Nanobody edits against a RelE/ParE family toxin

The target was a type II toxin-antitoxin system RelE/ParE family toxin from the Rhizobium/Agrobacterium group: MPAKLFWTPKARVDVKSIYIKMREEQPRSSDRYFANIRRKVELLIEHPRLGERHPEVFRTARMLVEAPYVILYEIRPDTDDGPIDTVEIVRVVDGRRDLSALYKT

The starting nanobody and first template, numbered sequentially along the chain: QVQLVESGGGLVQPGGSLRLSCAASGFTFKGKIVNWYRQVPGQGLEWVTSILLRNVKLYADSVKGRFTVSRDNPKSTVSLQMNSLKPEDTGVYYCMAVIRRRGIEEHWGQGTQVTVSS

Predicted structure:
Amino acid sequence: MPAKLFWTPKARVDVKSIYIKMREEQPRSSDRYFANIRRKVELLIEHPRLGERHPEVFRTARMLVEAPYVILYEIRPDTDDGPIDTVEIVRVVDGRRDLSALYKT
Amino acid sequence: QVQLVESGGGLVQPGGSLRLSCAASGFTFKGKIVNWYRQVPGQGLEWVTSILLRNVKLYADSVKGRFTVSRDNPKSTVSLQMNSLKPEDTGVYYCMAVIRRRGIEEHWGQGTQVTVSS
């Protein structure tokens, strides 16, 4: 049925850091961005394979986009078919610059 | 040397279209993040769009649905197709590549002027 959704400690820190930065720089937009990120992540409960695989970031990575941010997550079991038990949000990063640091060299 | 050169800017009427190009040299182009920014008169730089590895594309809300970014790895170019142009799209458009060497480096082109006016 619906997958269980979890956030890694690092993903929680990622989101908190983005929120703090946005309230300082663009306070009127900050709530809308977080609502959009949350809504996109909640789609994964019903559609855990919605994000495409991105093994260039890490082997089991899947990615959703909420511009300018990318949401990196994993599903368990890590399969292309069949039921999914969990979705885990691994990172939420700025795709314009910060994602570069996560790619293999 | 890392070099980025924009082209394709010009004067166009509202509702019109332009296609910008960013030609890259001096680094391995495949897989690099390329961004488009614009300098709007009287304002700072505004992010427009990015293209990531595997052609993942990011768009600012103000341009989503009107602009399309694309990459041609054999030609080492990124293109920006701009449709349904508005006067507020007027500005100098810059491409910027993010390169990881010793640290994260940003390399900017010289810019190309886009003017949308009646």

Every structure and binding effect described here was predicted by computation, not measured.

The first candidate, Arg54His + Leu58Asn in CDR2, was strongly disfavored by the calculation and could not be placed reliably on the toxin. Arg54 had rested against target His54 and Glu56, and Leu58 against target Val65, Ala67, Pro68 and Gly95. Histidine gives up reach and most of the charge, while asparagine is polar for so nonpolar a patch, so either could have been responsible.

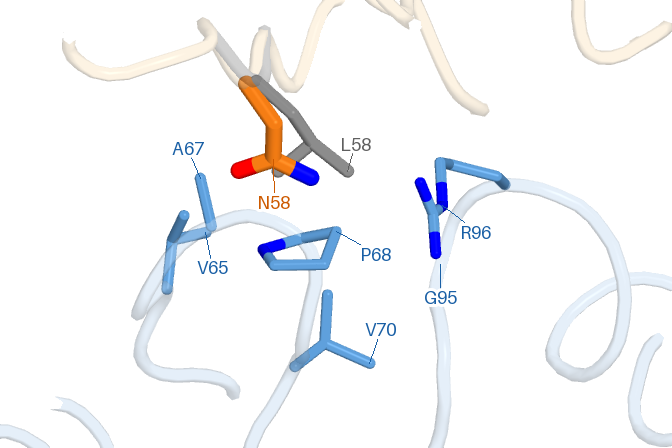
Leu58Asn overlaid on the template pose near target Val65, Ala67, Pro68 and Gly95, with the old side chain gray, the new one orange and target residues blue. These views use one predicted model apiece and draw its polar contacts as dashes; the text follows the consensus of the predictions, so the two can differ.

With Lys57Ser, also in CDR2, predicted affinity increased. Neither side chain touched the toxin consistently, so the contacts did not explain the gain. This candidate became the template.

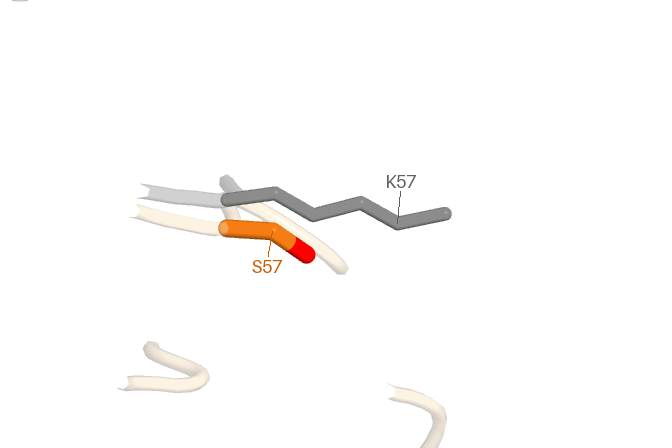
Lys57Ser, with no target residue close enough to show.

Ser50Thr + Tyr59Ser was predicted to improve binding, and both CDR2 edits were carried forward. Ser50 had only grazed target Arg96, whereas threonine, with its extra methyl, packed against it. Position 59 skimmed target Ala67 before and after. Elsewhere, binder Ile33 stopped packing on target Arg96, and binder Glu106 on target Arg97. The new packing may have helped, but neither edit was tested alone.

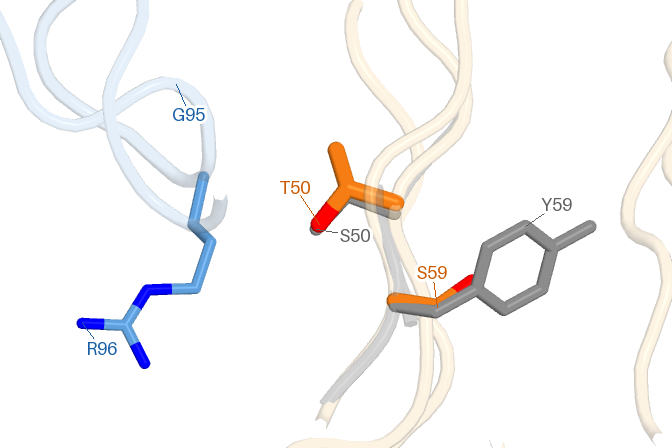
Ser50Thr + Tyr59Ser with target Gly95 and Arg96.

Asn35Tyr + Leu53Arg was predicted to be very damaging and left no dependable model of the complex. Asn35 in CDR1 had lain against target Arg96 and hydrogen-bonded to its backbone, an arrangement a bulky ring would struggle to copy. Leu53 in CDR2 had covered target Glu56 and Tyr103. Arginine might in principle pair with that glutamate, but no benefit emerged in this combination.

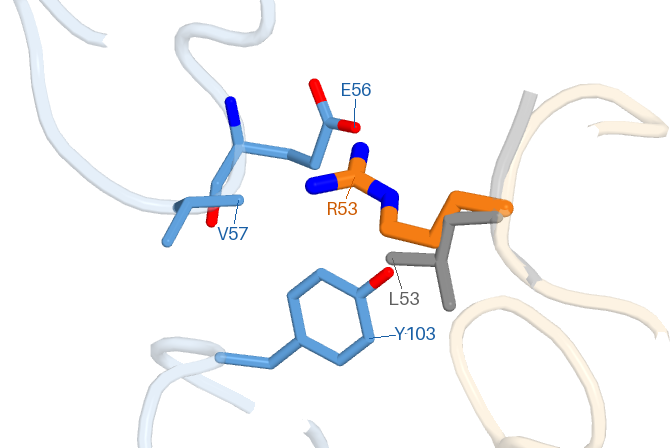
Leu53Arg overlaid on the template pose beside target Glu56, Val57 and Tyr103.

For Leu53Tyr + Ser59Tyr, predicted affinity decreased sharply. Tyr53 kept leucine's contacts with target Glu56 and Tyr103, and the restored Tyr59 just brushed target Ala67. However, binder Ile33 lost target Ser100, binder Val98 lost target Arg97, and binder Arg100 lost its hydrogen bond to the backbone of target Ala101. The larger ring at 53 may have shifted the binder, although its effect was not isolated.

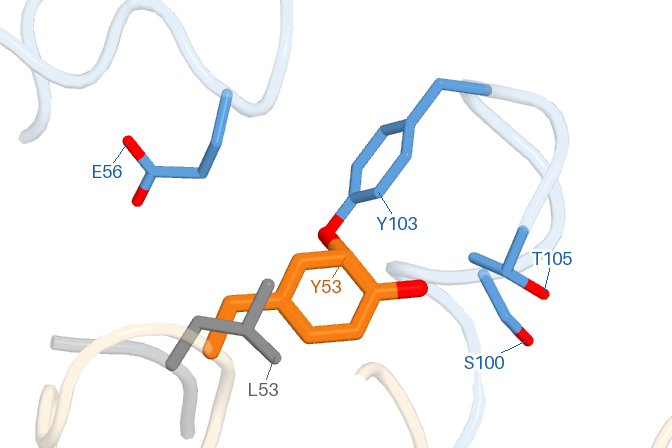
Leu53Tyr with target Glu56, Ser100, Tyr103 and Thr105.

The CDR2 edit Leu52Val was predicted to destabilize the complex severely, and the binder's position became uncertain. Leu52 had packed against target Leu99. Valine is also hydrophobic but is shorter and branches nearer the backbone, so leucine's reach and shape probably mattered.

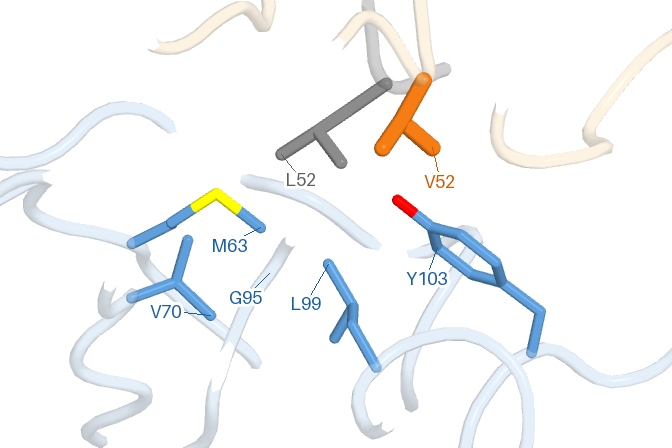
Leu52Val overlaid on the template pose near target Met63, Val70, Leu99 and Tyr103.

Leu58Gly was heavily disfavored by the calculation, which found no convincing binding mode. Leucine had sat against target Val65, Pro68 and Gly95. Removing the side chain presumably left that nonpolar patch uncovered and may also have loosened the binder's backbone.

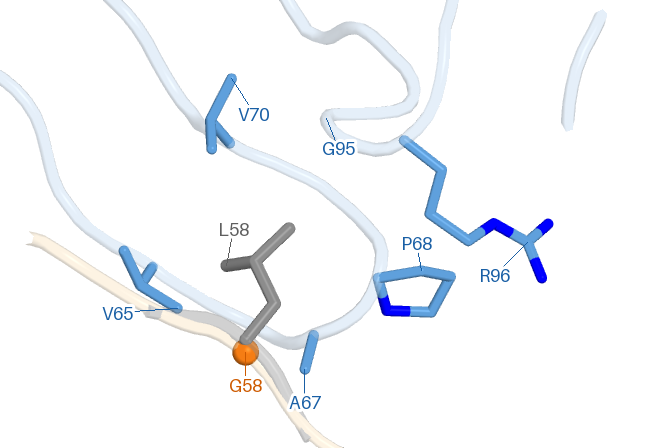
Leu58Gly overlaid on the template pose facing target Val65, Pro68 and Gly95.

Gly31Ser + Arg54Lys was predicted to impair binding greatly, with no reliable placement. Gly31 in CDR1 had only glanced off target Tyr103, while Arg54 had packed on target His54 and Glu56 and formed a salt bridge with the latter. Lysine keeps the charge but lacks arginine's broad hydrogen-bonding tip, and serine may not suit a backbone shaped around glycine. The two effects could not be separated.

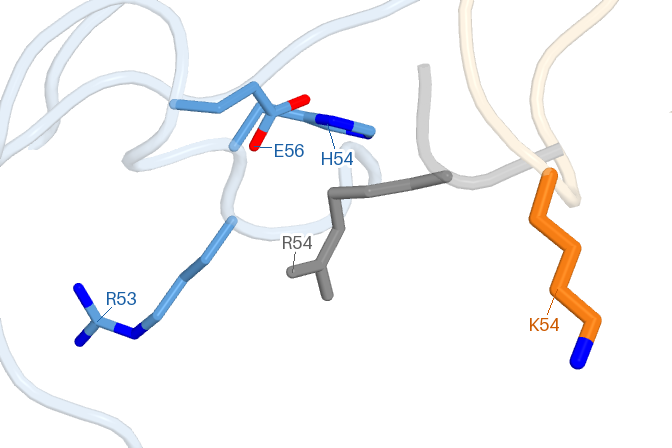
Arg54Lys overlaid on the template pose near target Arg53, His54 and Glu56.

Leu53Val lowered predicted affinity. Valine still met target Tyr103 but no longer packed on target Glu56, suggesting that it was too short to span both as leucine had.

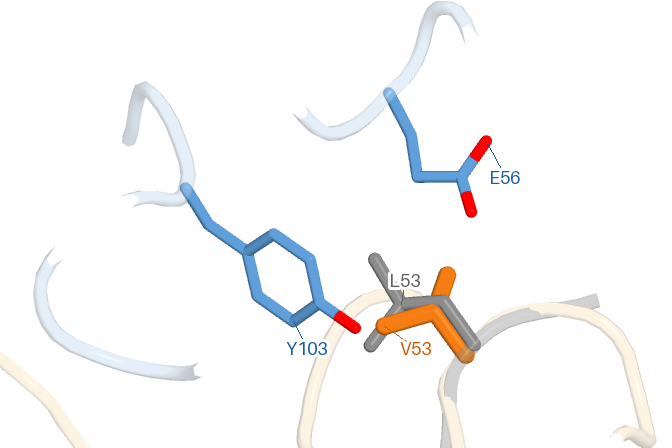
Leu53Val with target Glu56 and Tyr103.

Gly31Arg + Leu52His was predicted to be highly damaging and gave no trustworthy pose. A long, charged side chain replaced the glycine near target Tyr103, and a polar ring replaced the leucine against target Leu99. The earlier valine result made position 52 a plausible cause, though Arg31 could have contributed.

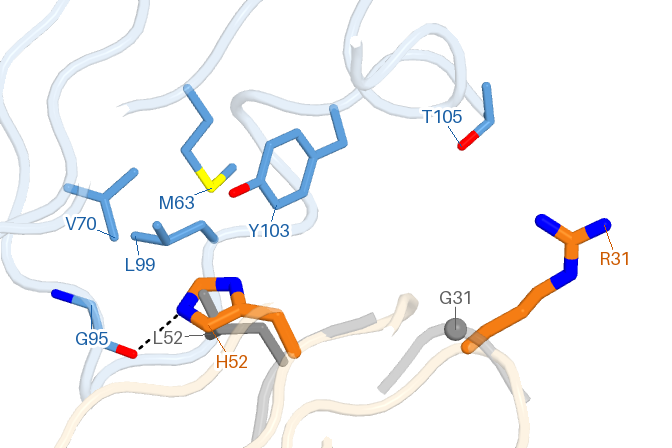
Gly31Arg + Leu52His with target residues including Leu99, Tyr103 and Thr105.

After Ser57Asn, predicted affinity fell steeply. Serine had made slight contact with target Val65, and asparagine had no steady partner. Binder Leu52 gained packing on target Gly95 and binder Val56 on target Met63, while binder Ile33 lost target Tyr103. These shifts hinted at an indirect effect through CDR2 but did not account for so large a drop.

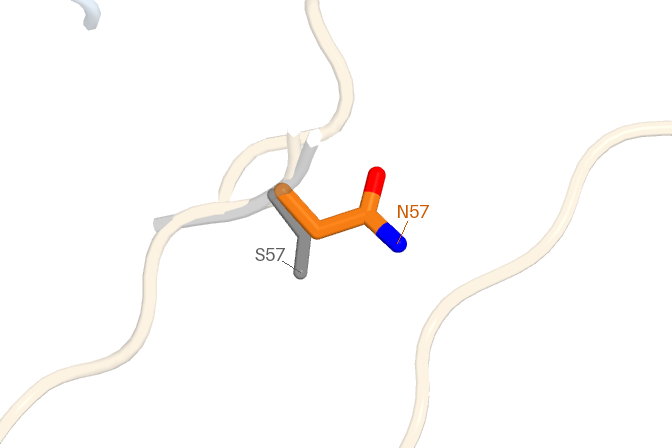
Ser57Asn, with no target residue within drawing range.

In CDR3, Arg100Lys + Ile104Glu was disfavored by the calculation. Arg100 had packed on target Ala101 and hydrogen-bonded to its backbone, whereas lysine made no lasting contact. Glu104 exchanged isoleucine's packing on target Arg97 for a salt bridge. Binder Glu106 gained packing on that arginine and binder Val98 lost it. The new charge pair apparently did not make up for the losses.

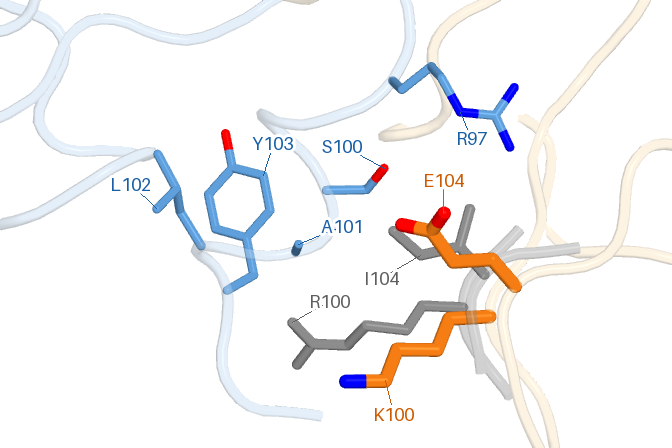
Arg100Lys + Ile104Glu with target Arg97, Ser100, Ala101 and Tyr103.

Leu58Met + Glu106Gln was predicted to destabilize the complex substantially, and no credible pose remained. Methionine offered a longer, unbranched chain to target Val65, Pro68 and Gly95, while glutamine removed the charge behind the CDR3 salt bridge to target Arg97. Either poorer shape or lost attraction could have explained the result.

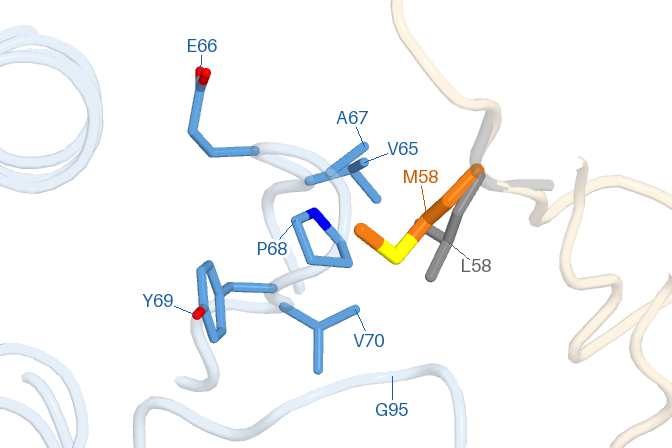
Leu58Met overlaid on the template pose among target residues including Val65, Pro68 and Gly95.

Leu58His on its own was predicted to impair binding severely, again without a reliable placement. A flat, polar ring was probably a poor substitute for leucine against target Val65, Pro68 and Gly95. Together with the other replacements here, this suggested a need for both nonpolar character and a close fit.

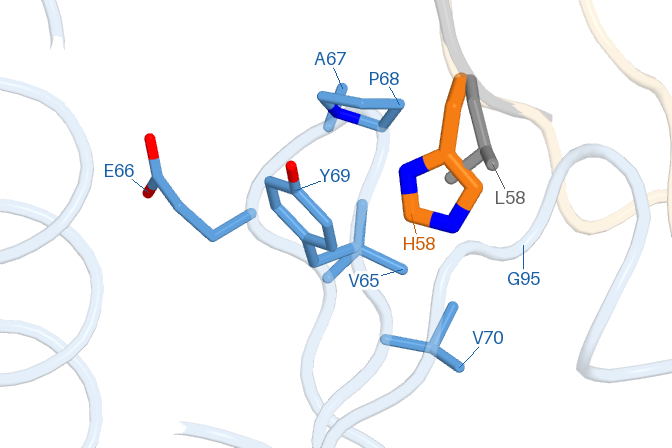
Leu58His overlaid on the template pose near target Val65, Ala67, Pro68 and Gly95.

Ile104Leu was predicted to be advantageous and entered the template. Isoleucine had packed only on target Arg97. Leucine kept that contact, hydrogen-bonded to Arg97 through its own backbone, and also reached target Ser100 and Ala101. Moving the branch farther from the backbone seemed to fit this helical stretch better, even though binder Thr50 no longer packed on target Arg96.

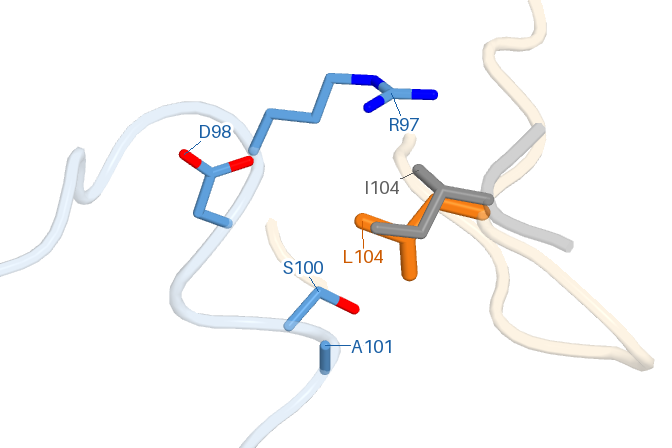
Ile104Leu with target Arg97, Asp98, Ser100 and Ala101.

With Leu104Ser, predicted affinity decreased greatly. Serine scarcely reached target Arg97, and leucine's packing and backbone hydrogen bond were gone. Binder Glu106 gained packing on Arg97, but binder Val98 lost it, and binder Arg54 and Arg100 lost hydrogen bonds to the backbones of target Arg53 and Ala101, respectively. Nonpolar bulk at 104 therefore appeared to steady the wider interface.

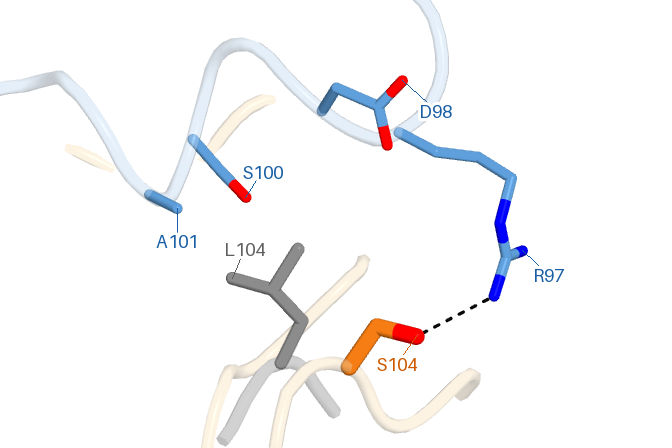
Leu104Ser with target Arg97, Asp98, Ser100 and Ala101.

Arg100Asn was predicted to be tolerated, with essentially no change, and the template kept arginine. Arg100 had packed on target Ala101 and hydrogen-bonded to the backbones of Ala101 and Tyr103, while asparagine only brushed target Ser100 and Ala101. Binder Thr50 regained packing on target Arg96, and binder Arg54 lost its bond to target Arg53. Arginine's contacts thus seemed dispensable, at least with Leu104 present.

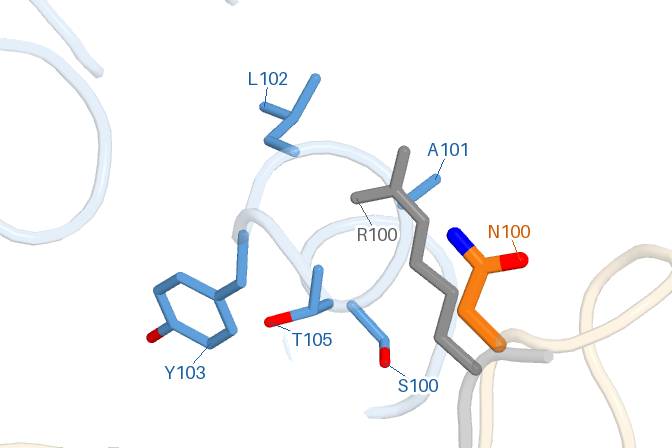
Arg100Asn with target Ser100, Ala101, Tyr103 and Thr105.

The best design carried Ser50Thr + Lys57Ser + Tyr59Ser + Ile104Leu. It had a confidently modelled interface and was predicted to bind far better than the starting nanobody.

Its sequence was: QVQLVESGGGLVQPGGSLRLSCAASGFTFKGKIVNWYRQVPGQGLEWVTTILLRNVSLSADSVKGRFTVSRDNPKSTVSLQMNSLKPEDTGVYYCMAVIRRRGLEEHWGQGTQVTVSS

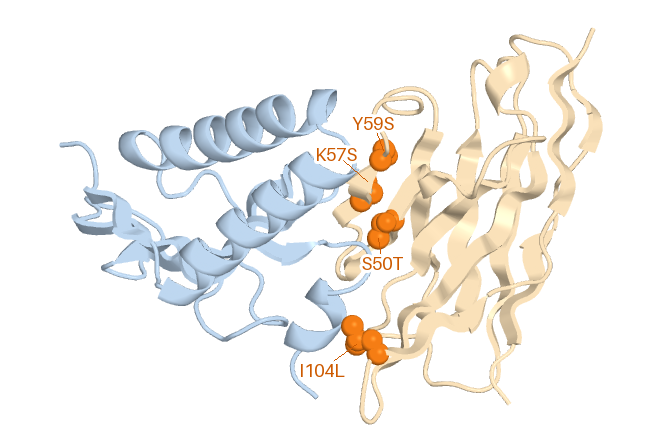
The final complex, with the target pale blue, the binder pale orange and the side chains that differ from the start as orange spheres.

Overall, the predictions favored well-fitted leucines at four binder positions: 52 against target Leu99, 53 across target Glu56 and Tyr103, 58 on target Val65, Pro68 and Gly95, and 104 along target Arg97, Ser100 and Ala101. Binder Ile33, Trp47 and Val98 added packing, and binder Asp61 paired with target Arg32, but these were never edited.

The predictions also favored keeping the binder's polar contacts: Asn35 to the backbone of target Arg96, Arg54 to target Glu56, and Glu106 to target Arg97. That evidence, like the support for Gly31, Thr50 and Ser59, came only from paired edits. Serine was preferred over lysine and asparagine at binder position 57 despite little contact, and position 100 accepted arginine or asparagine. The edits to avoid, by these calculations, were those that shortened the four leucines or made them polar, and even similar hydrophobic side chains were not interchangeable with them.